# Designing an antibody Fv against a Cupriavidus DUF2622 domain-containing protein

Target: MQYLARITIHNGTYLEYEALHQRMHAIGFVRVIRAANGVRYSLPDATYVGERFEAVAAVQQLVANQAKQAAPMRGTPQVFVCDYNLAAWSGLPVAK

Starting heavy (HC) and light (LC) chains, each numbered sequentially: VH: EVKLEESGGGLVQPGGSMKLSCAASGFTFSEYTMDWVRQSPEKGLEWVAEIRSENLDNAIHYAESVKGRFTVSRDDSKSSVYLQMNSLRAEDTGIYYCSGNQFLYWGQGTLVTVSA VL: QVVLTQSPGIMSASPGEKVTITCSASSSVLFVYWFQQKPGTSPKLWIYSTSNLVSGVPARFRGSGSGTSYSLTISRMEAEDAATYYCQQSVNKPITFGGGTKLEIK

Folding the sequences together gives this model.
């Protein structure tokens, strides 16, 4: 299933967000989304898409654990995860 | 019903080449990362290569022991992943599995024997 | 690379016994996966992300741990649990597996 994850680390530092990106990448989440024509776009800050076999509740727990470990000295991170079939967007820059 | 089926294994001399294929069915192949994993009595399970889906970035990673000698590729239109193996060594002997969807799916394996 | 050391290498348990298999990582990892393999078959994903059972895995199985120390526990051994168990980490490339623990029924 395809998932979108959006994460906020309250008062998170640059290094904590870089750690988050590395941890998310390790579990199959990336900060780009591919359009039907093959062009890739950069997602907004701390927004990820990925492919996981688990149900949404289990994916949310996995992502929340990664966010907590990226910034263990912060409060509880805000973590939103949903599955999706279709996505639409505007204003996203073309990736690399 | 998910199925992965490896083929192309066999006996090969050191320094030789071989290409493995893995045909997949029962899931949307283009959406998932595929991996090659090998198994031998001496080394147990050993990850060989990863190729990510077209929907992400098609990233490819190799184990250090095979880097420069092995090439992983995929053809999403045929729901297939391949492993081209060159400059084979005795230590490459083992059962080669293809695995998909973050190691949830496994084929039955194909035996590769590298022997003089 | 991260080396995963499993202990014990081989063990036996009687039906109804509690079984604990350990996996020690040479450096900290975020989580491990566990695989079950029976002779003549391919590995099966058994526990993902340290503690989550794959659908269909019996509730007597438990996964736990963090950092460098992880374990798989069977609360009450059954004959069908006899197999080789492997831990795996995929956090740091290269992806690595433990050497396996062969669990036999007495």
């Amino acid at each position: 299933m395809q998932y979108l994850a959006r994460i906020t680390i309250h008062n998170g530092t640059y290094l904590e967000y870089e750690a988050l990106h590395q941890r998310m990448h390790a579990i199959g989440f990336v900060r780009v989304i591919r359009a039907a024509n093959g062009v890739r776009y950069s997602l907004p800050d701390a927004t990820y898409v990925g492919e996981r076999f688990e149900a949404v509740a289990a994916v949310q727990q996995l992502v929340a654990n990664q966010a907590k470990q990226a910034a263990p000295m912060r409060g509880t991170p805000q973590v939103f995860v949903c599955d999706y079939n279709l996505a639409a967007w505007s204003g996203l820059p073309v990736a690399k | 019903e998910v199925k992965l089926e490896e083929s192309g294994g066999g006996l090969v001399q050191p320094g030789g080449s071989m290409k493995l294929s893995c045909a997949a069915s029962g899931f949307t192949f283009s959406e998932y990362t595929m991996d090659w994993v090998r198994q031998s009595p001496e080394k147990g399970l050993e990850w060989v290569a990863e190729i990510r889906s077209e929907n992400l970035d098609n990233a490819i990673h190799y184990a250090e022991s095979v880097k420069g000698r092995f090439t992983v590729s995929r053809d999403d239109s045929k729901s297939s992943v391949y492993l081209q193996m060159n400059s084979l060594r005795a230590e490459d002997t083992g059962i080669y599995y293809c695995s998909g969807n973050q190691f949830l799916y496994w084929g039955q394996g194909t035996l590769v024997t590298v022997s003089a | 690379q991260v080396v995963l050391t499993q202990s014990p290498g081989i063990m036996s348990a009687s039906p109804g016994e509690k079984v604990t298999i350990t996996c020690s990582a040479s450096s900290s990892v975020l989580f491990v996966y566990w695989f079950q393999q029976k002779p003549g078959t391919s590995p099966k994903l058994w526990i993902y992300s340290t503690s989550n059972l794959v659908s269909g895995v019996p509730a007597r199985f438990r996964g736990s741990g963090s950092g460098t120390s992880y374990s798989l526990t069977i609360s009450r051994m059954e004959a069908e649990d006899a197999a080789t168990y492997y831990c795996q980490q995929s956090v740091n490339k290269p992806i690595t597996f433990g050497g396996g623990t062969k669990l036999e029924i007495k």

All structures and binding changes here are computed predictions, not measurements.

## Glutamine in place of LC Tyr48

LC Tyr48, a framework residue, rests against target Phe53. Can glutamine do its job?

Prediction: The replacement is deleterious. The complex cannot be modelled reliably, perhaps because Phe53 loses an aromatic partner.

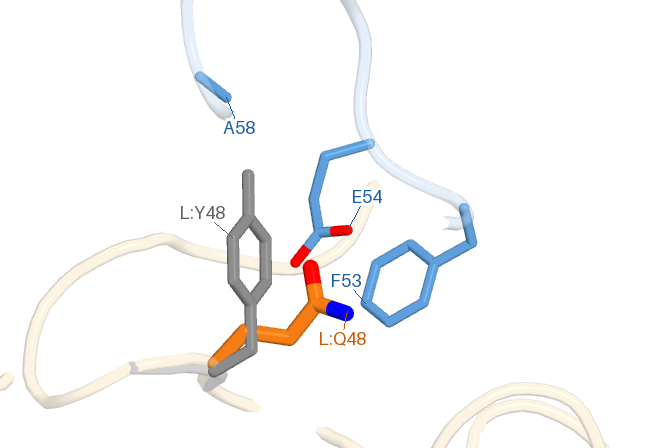
Glutamine in place of LC Tyr48 near target Phe53, with the old side chain gray, the new orange and target residues blue. In every panel, a dashed line is a polar contact in that particular model; the text follows the consensus of the predictions, so the two can differ.

## Phenylalanine in place of HC Arg52 and LC Tyr48, glycine in place of HC Glu54

HC Arg52 hydrogen-bonds to the target's His25 backbone, the HC Glu54 backbone bonds to target Arg40, and LC Tyr48 contacts target Phe53. What happens when all three change?

Prediction: Affinity is essentially unchanged, so the parent sequence stays. HC Phe52 lies against target Ile27 and Gly28, HC Gly54 grazes target Arg34, and LC Phe48 retains the ring contact. Gains and losses may cancel.

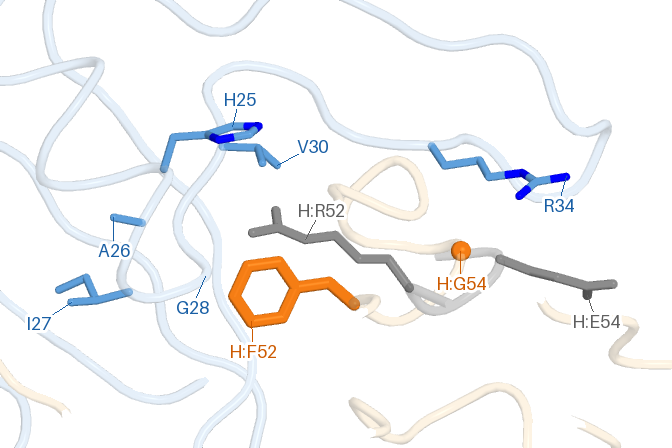
HC Phe52 and Gly54 with target His25, Ile27, Gly28 and Arg34.

## Aspartate in place of LC Ser90

LC Ser90, in CDR-L3, has no consistent target contact. What does a negative charge do here?

Prediction: The design binds more tightly and becomes the parent sequence. LC Asp90 forms a salt bridge with target Arg52, which apparently outweighs repulsion from nearby target Glu54. HC Asp57 also pairs with target Arg40, and HC His61 with target His25.

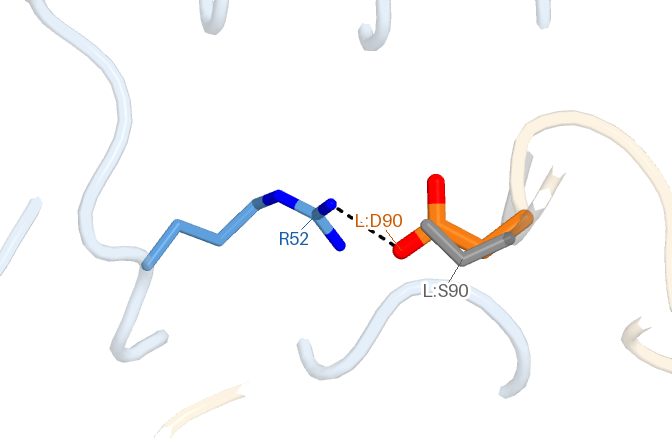
Aspartate in place of LC Ser90 beside target Arg52.

## Alanine in place of HC Ser53, lysine in place of HC Glu54, glutamine in place of HC Leu104

In this parent sequence, HC Ser53 brushes target Glu51, HC Glu54 contacts target Arg34 with a backbone hydrogen bond, and HC Leu104 has no steady partner. How does the trio fare?

Prediction: Affinity decreases. HC Gln104 reaches target Phe53, but HC Ala53 and Lys54 make only glancing contacts, and hydrogen bonding from HC His61 to target His25 disappears. No single replacement can be blamed.

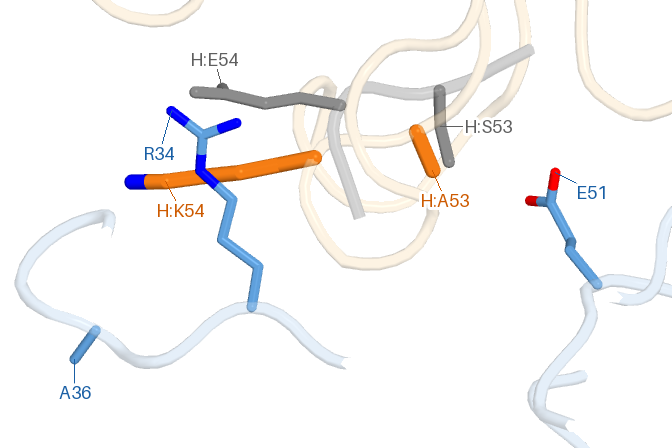
HC Ala53 and Lys54 with target Arg34 and Glu51.

## Asparagine in place of HC Gln102

HC Gln102, in CDR-H3, lies against target Arg52 and Phe53, hydrogen-bonding to the latter's backbone and to target Glu54. Does a shorter amide serve?

Prediction: Binding is weaker, and the pose uncertain. Asparagine probably lacks the reach for these contacts.

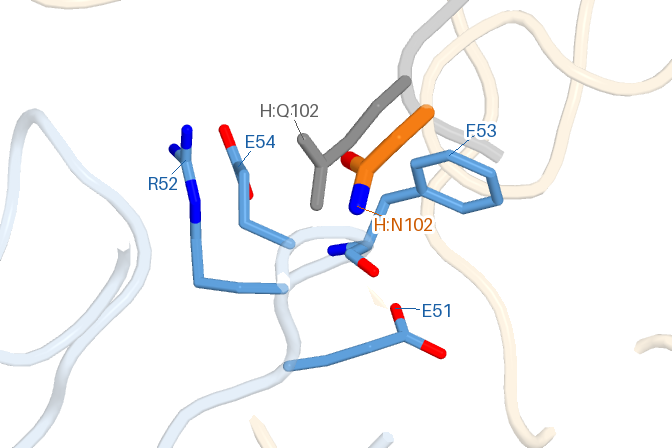
Asparagine in place of HC Gln102 near target Arg52, Phe53 and Glu54.

## Tyrosine in place of LC Asp90

LC Asp90 sits near both Arg52 and Glu54 of the target. How does an uncharged ring compare?

Prediction: It is strongly deleterious, with no dependable pose. Tyrosine cannot form the salt bridge and may crowd the site.

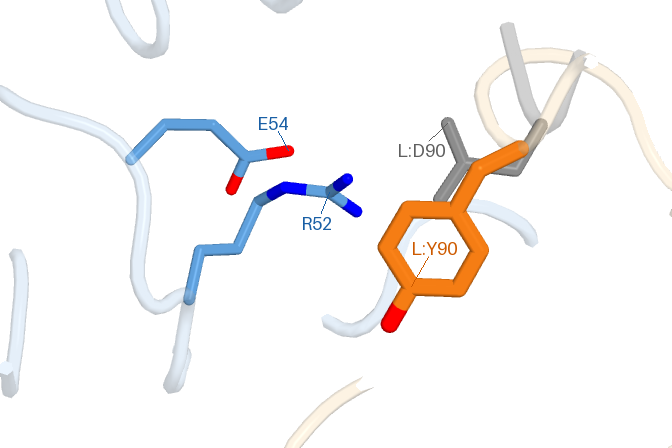
Tyrosine in place of LC Asp90 near target Arg52 and Glu54.

## Isoleucine in place of HC Leu56, methionine in place of LC Tyr48, arginine in place of LC Asn92

HC Leu56 lies along target strand residues Val49 to Glu51, LC Tyr48 meets target Phe53, and LC Asn92 hydrogen-bonds to target Gln69. What follows from changing them together?

Prediction: Affinity falls sharply, and the binder's placement is unclear. Losing the LC Tyr48 ring may contribute, though the effects cannot be separated.

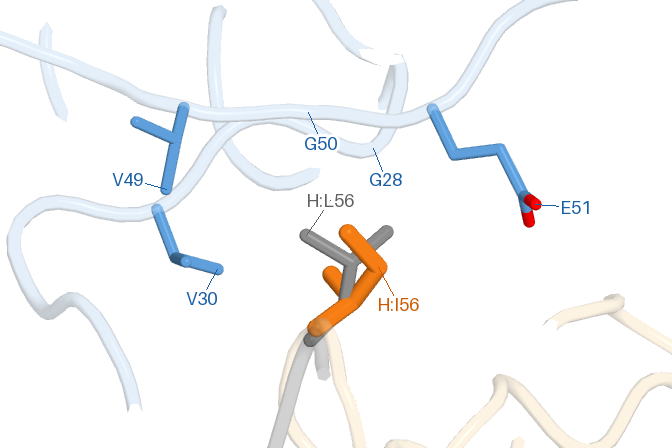
Isoleucine in place of HC Leu56 near target Val49, Gly50 and Glu51.

## Tryptophan in place of HC Asn101

HC Asn101 only skims target Phe53. What does a large aromatic side chain do?

Prediction: The design binds more weakly. HC Trp101 does pack against Phe53, and new hydrogen bonds reach target Glu51 and Gln2, so the contacts do not explain the loss.

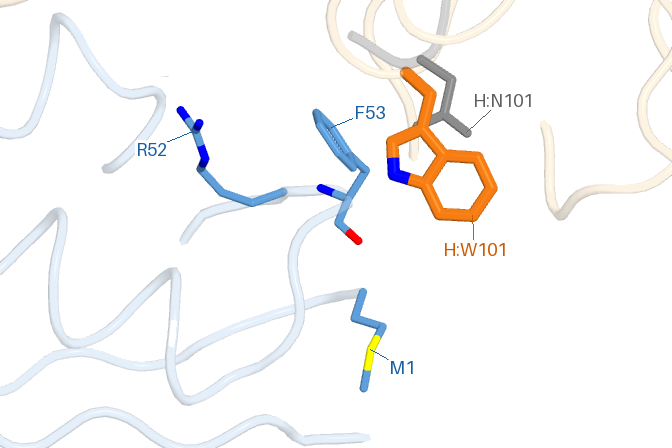
Tryptophan in place of HC Asn101 beside target Arg52 and Phe53.

## Phenylalanine in place of LC Tyr33, leucine in place of LC Lys93

LC Tyr33 touches target Phe53 and hydrogen-bonds to target Glu54, while LC Lys93 rests on target Ala26 and bonds to its backbone. How do nonpolar substitutes behave?

Prediction: The pair is deleterious, leaving the pose in doubt. Both side chains give up hydrogen bonding, which may be costly in this parent sequence.

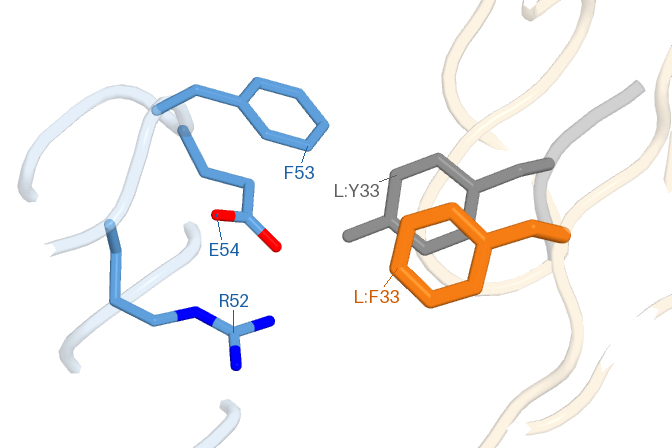
Phenylalanine in place of LC Tyr33 near target Phe53 and Glu54.

## Aspartate in place of HC Thr33, glycine in place of LC Ser49

HC Thr33 grazes target Glu51, and LC Ser49 grazes target Glu54 and Ala58. Do such light contacts matter?

Prediction: Binding is much weaker, and no convincing complex emerges. Aspartate may repel Glu51 and glycine may loosen CDR-L2, but neither is tested alone.

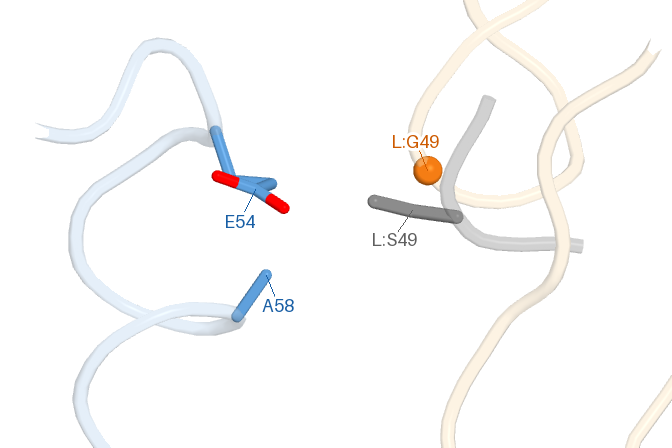
Glycine in place of LC Ser49 near target Glu54 and Ala58.

## Glutamine in place of HC Leu104, phenylalanine in place of LC Tyr33, glutamate in place of LC Val91

HC Leu104 lacks a steady contact, and LC Tyr33 engages target Phe53 and Glu54. LC Val91 touches target Leu62 and bonds through its backbone to target Gln66. What does this combination yield?

Prediction: Affinity increases greatly, and all three are carried forward. HC Gln104 and LC Phe33 both contact Phe53. LC Glu91 stays against Leu62 and hydrogen-bonds to Asn65 on the same target helix, while LC Phe31 gains target Ala58. Glutamate plausibly suits this partly polar helix face, but it is not isolated, and the other two have each appeared in designs predicted to be weaker.

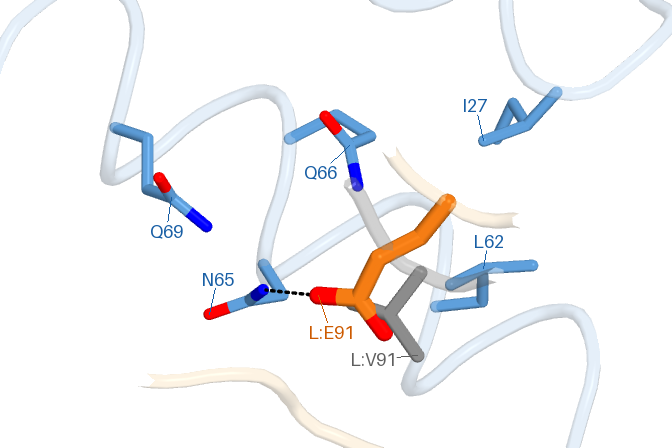
Glutamate in place of LC Val91 beside target Leu62, Asn65 and Gln66.

## Aspartate in place of HC Thr28, asparagine in place of HC Gln102, serine in place of LC Asp90

HC Thr28 has no regular partner, HC Gln102 grips target Arg52 through Glu54, and LC Asp90 pairs with target Arg52. How does the new parent sequence respond?

Prediction: The design binds far more weakly, without a trustworthy pose. This fits the earlier single replacements, which favor HC Gln102 and LC Asp90.

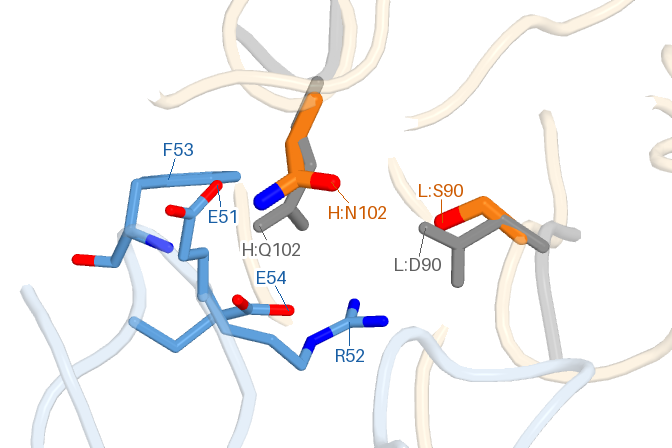
HC Asn102 and LC Ser90 near target Arg52, Phe53 and Glu54.

## Leucine in place of HC Glu54, proline in place of LC Ser49, glutamine in place of LC Lys93

HC Glu54 now forms a salt bridge with target Arg34. LC Ser49 brushes target Glu54 and Ala58, and LC Lys93 bonds to target Ala26. Which way does affinity move?

Prediction: It decreases. HC Leu54 and LC Gln93 keep their packing but lose their polar bonds, and LC Pro49 just reaches Ala58. LC Asp90 loses its salt bridge and LC Phe33 leaves target Phe53, which may matter more.

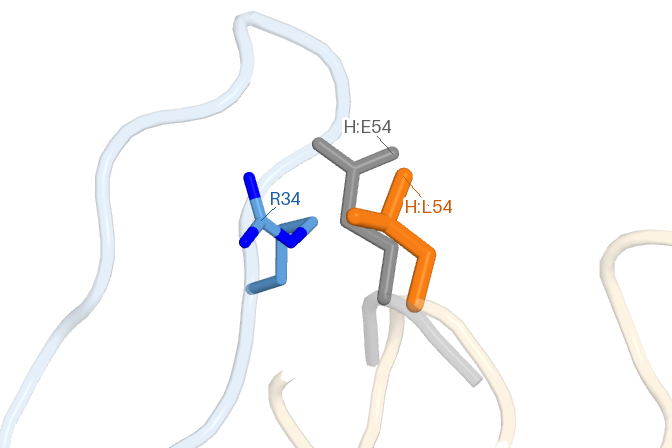
Leucine in place of HC Glu54 beside target Arg34.

## Aspartate in place of LC Tyr48, methionine in place of LC Ser49

LC Tyr48 rests on target Phe53, while LC Ser49 hardly reaches target Glu54 and Ala58. What comes of replacing both neighbors?

Prediction: The pair is strongly deleterious. LC Met49 packs against Glu54 and Ala58, and LC Asp48 still meets Phe53, but HC Arg52 loses its bond to target His25. A carboxylate is probably a poor substitute for the ring.

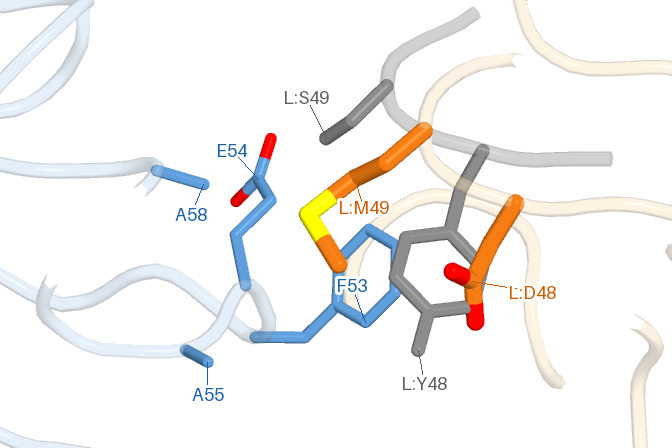
LC Asp48 and Met49 with target Phe53, Glu54 and Ala58.

## Lysine in place of HC Glu54, leucine in place of LC Lys93

HC Glu54 pairs with target Arg34, and LC Lys93 bonds to the target's Ala26 backbone. What do a charge reversal and a nonpolar side chain bring?

Prediction: They are beneficial, and both are kept. HC Lys54 lies against Arg34 and bonds to it through its own backbone, which needs no particular charge. LC Leu93 still covers Ala26, HC Asp57 packs against target Arg40, and the LC Glu91 backbone bonds to target Gln66. Both replacements appeared earlier in designs predicted to be weaker, so context seems to matter.

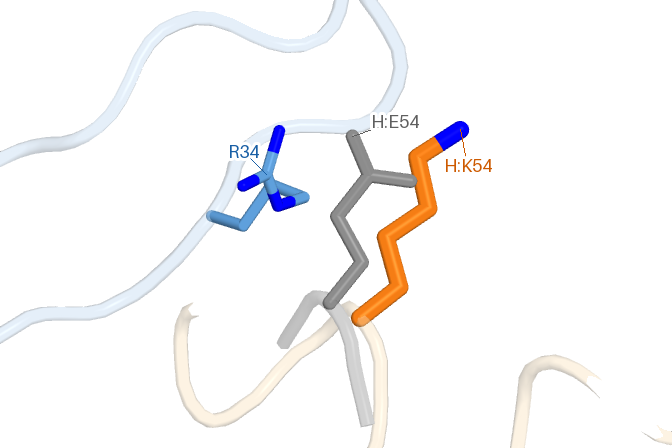
Lysine in place of HC Glu54 beside target Arg34.

## What this target wants from a binder

The best design, predicted to bind far more tightly than the start and in a confidently modelled pose, is: VH: EVKLEESGGGLVQPGGSMKLSCAASGFTFSEYTMDWVRQSPEKGLEWVAEIRSKNLDNAIHYAESVKGRFTVSRDDSKSSVYLQMNSLRAEDTGIYYCSGNQFQYWGQGTLVTVSA VL: QVVLTQSPGIMSASPGEKVTITCSASSSVLFVFWFQQKPGTSPKLWIYSTSNLVSGVPARFRGSGSGTSYSLTISRMEAEDAATYYCQQDENLPITFGGGTKLEIK

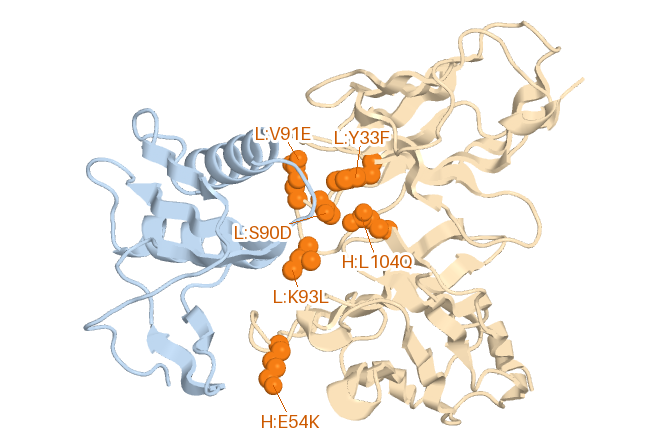
The final complex, with the target pale blue, the binder pale orange and side chains that differ from the start as orange spheres.

The predictions favor surrounding target Phe53 with aromatic rings at LC positions 33 and 48, alongside LC Leu45 and HC Gln102 and Gln104. They favor acids facing the target's arginines: LC Asp90 for Arg52 and, though never varied, HC Asp57 for Arg34 and Arg40.

LC Leu30, Phe31 and Glu91 cover the target helix from Ala58 to Gln66. HC Arg52 and His61 and LC Leu93 hold target His25 and Ala26, while HC Ser53 and Leu56 meet target Glu51. HC Lys54 offers target Arg34 packing and a backbone bond.

The predictions disfavor removing the ring at LC position 48, losing LC Asp90, shortening HC Gln102 and putting tryptophan at HC position 101. Every design that replaces LC Ser49 is also predicted to bind more weakly, although that residue is never changed alone.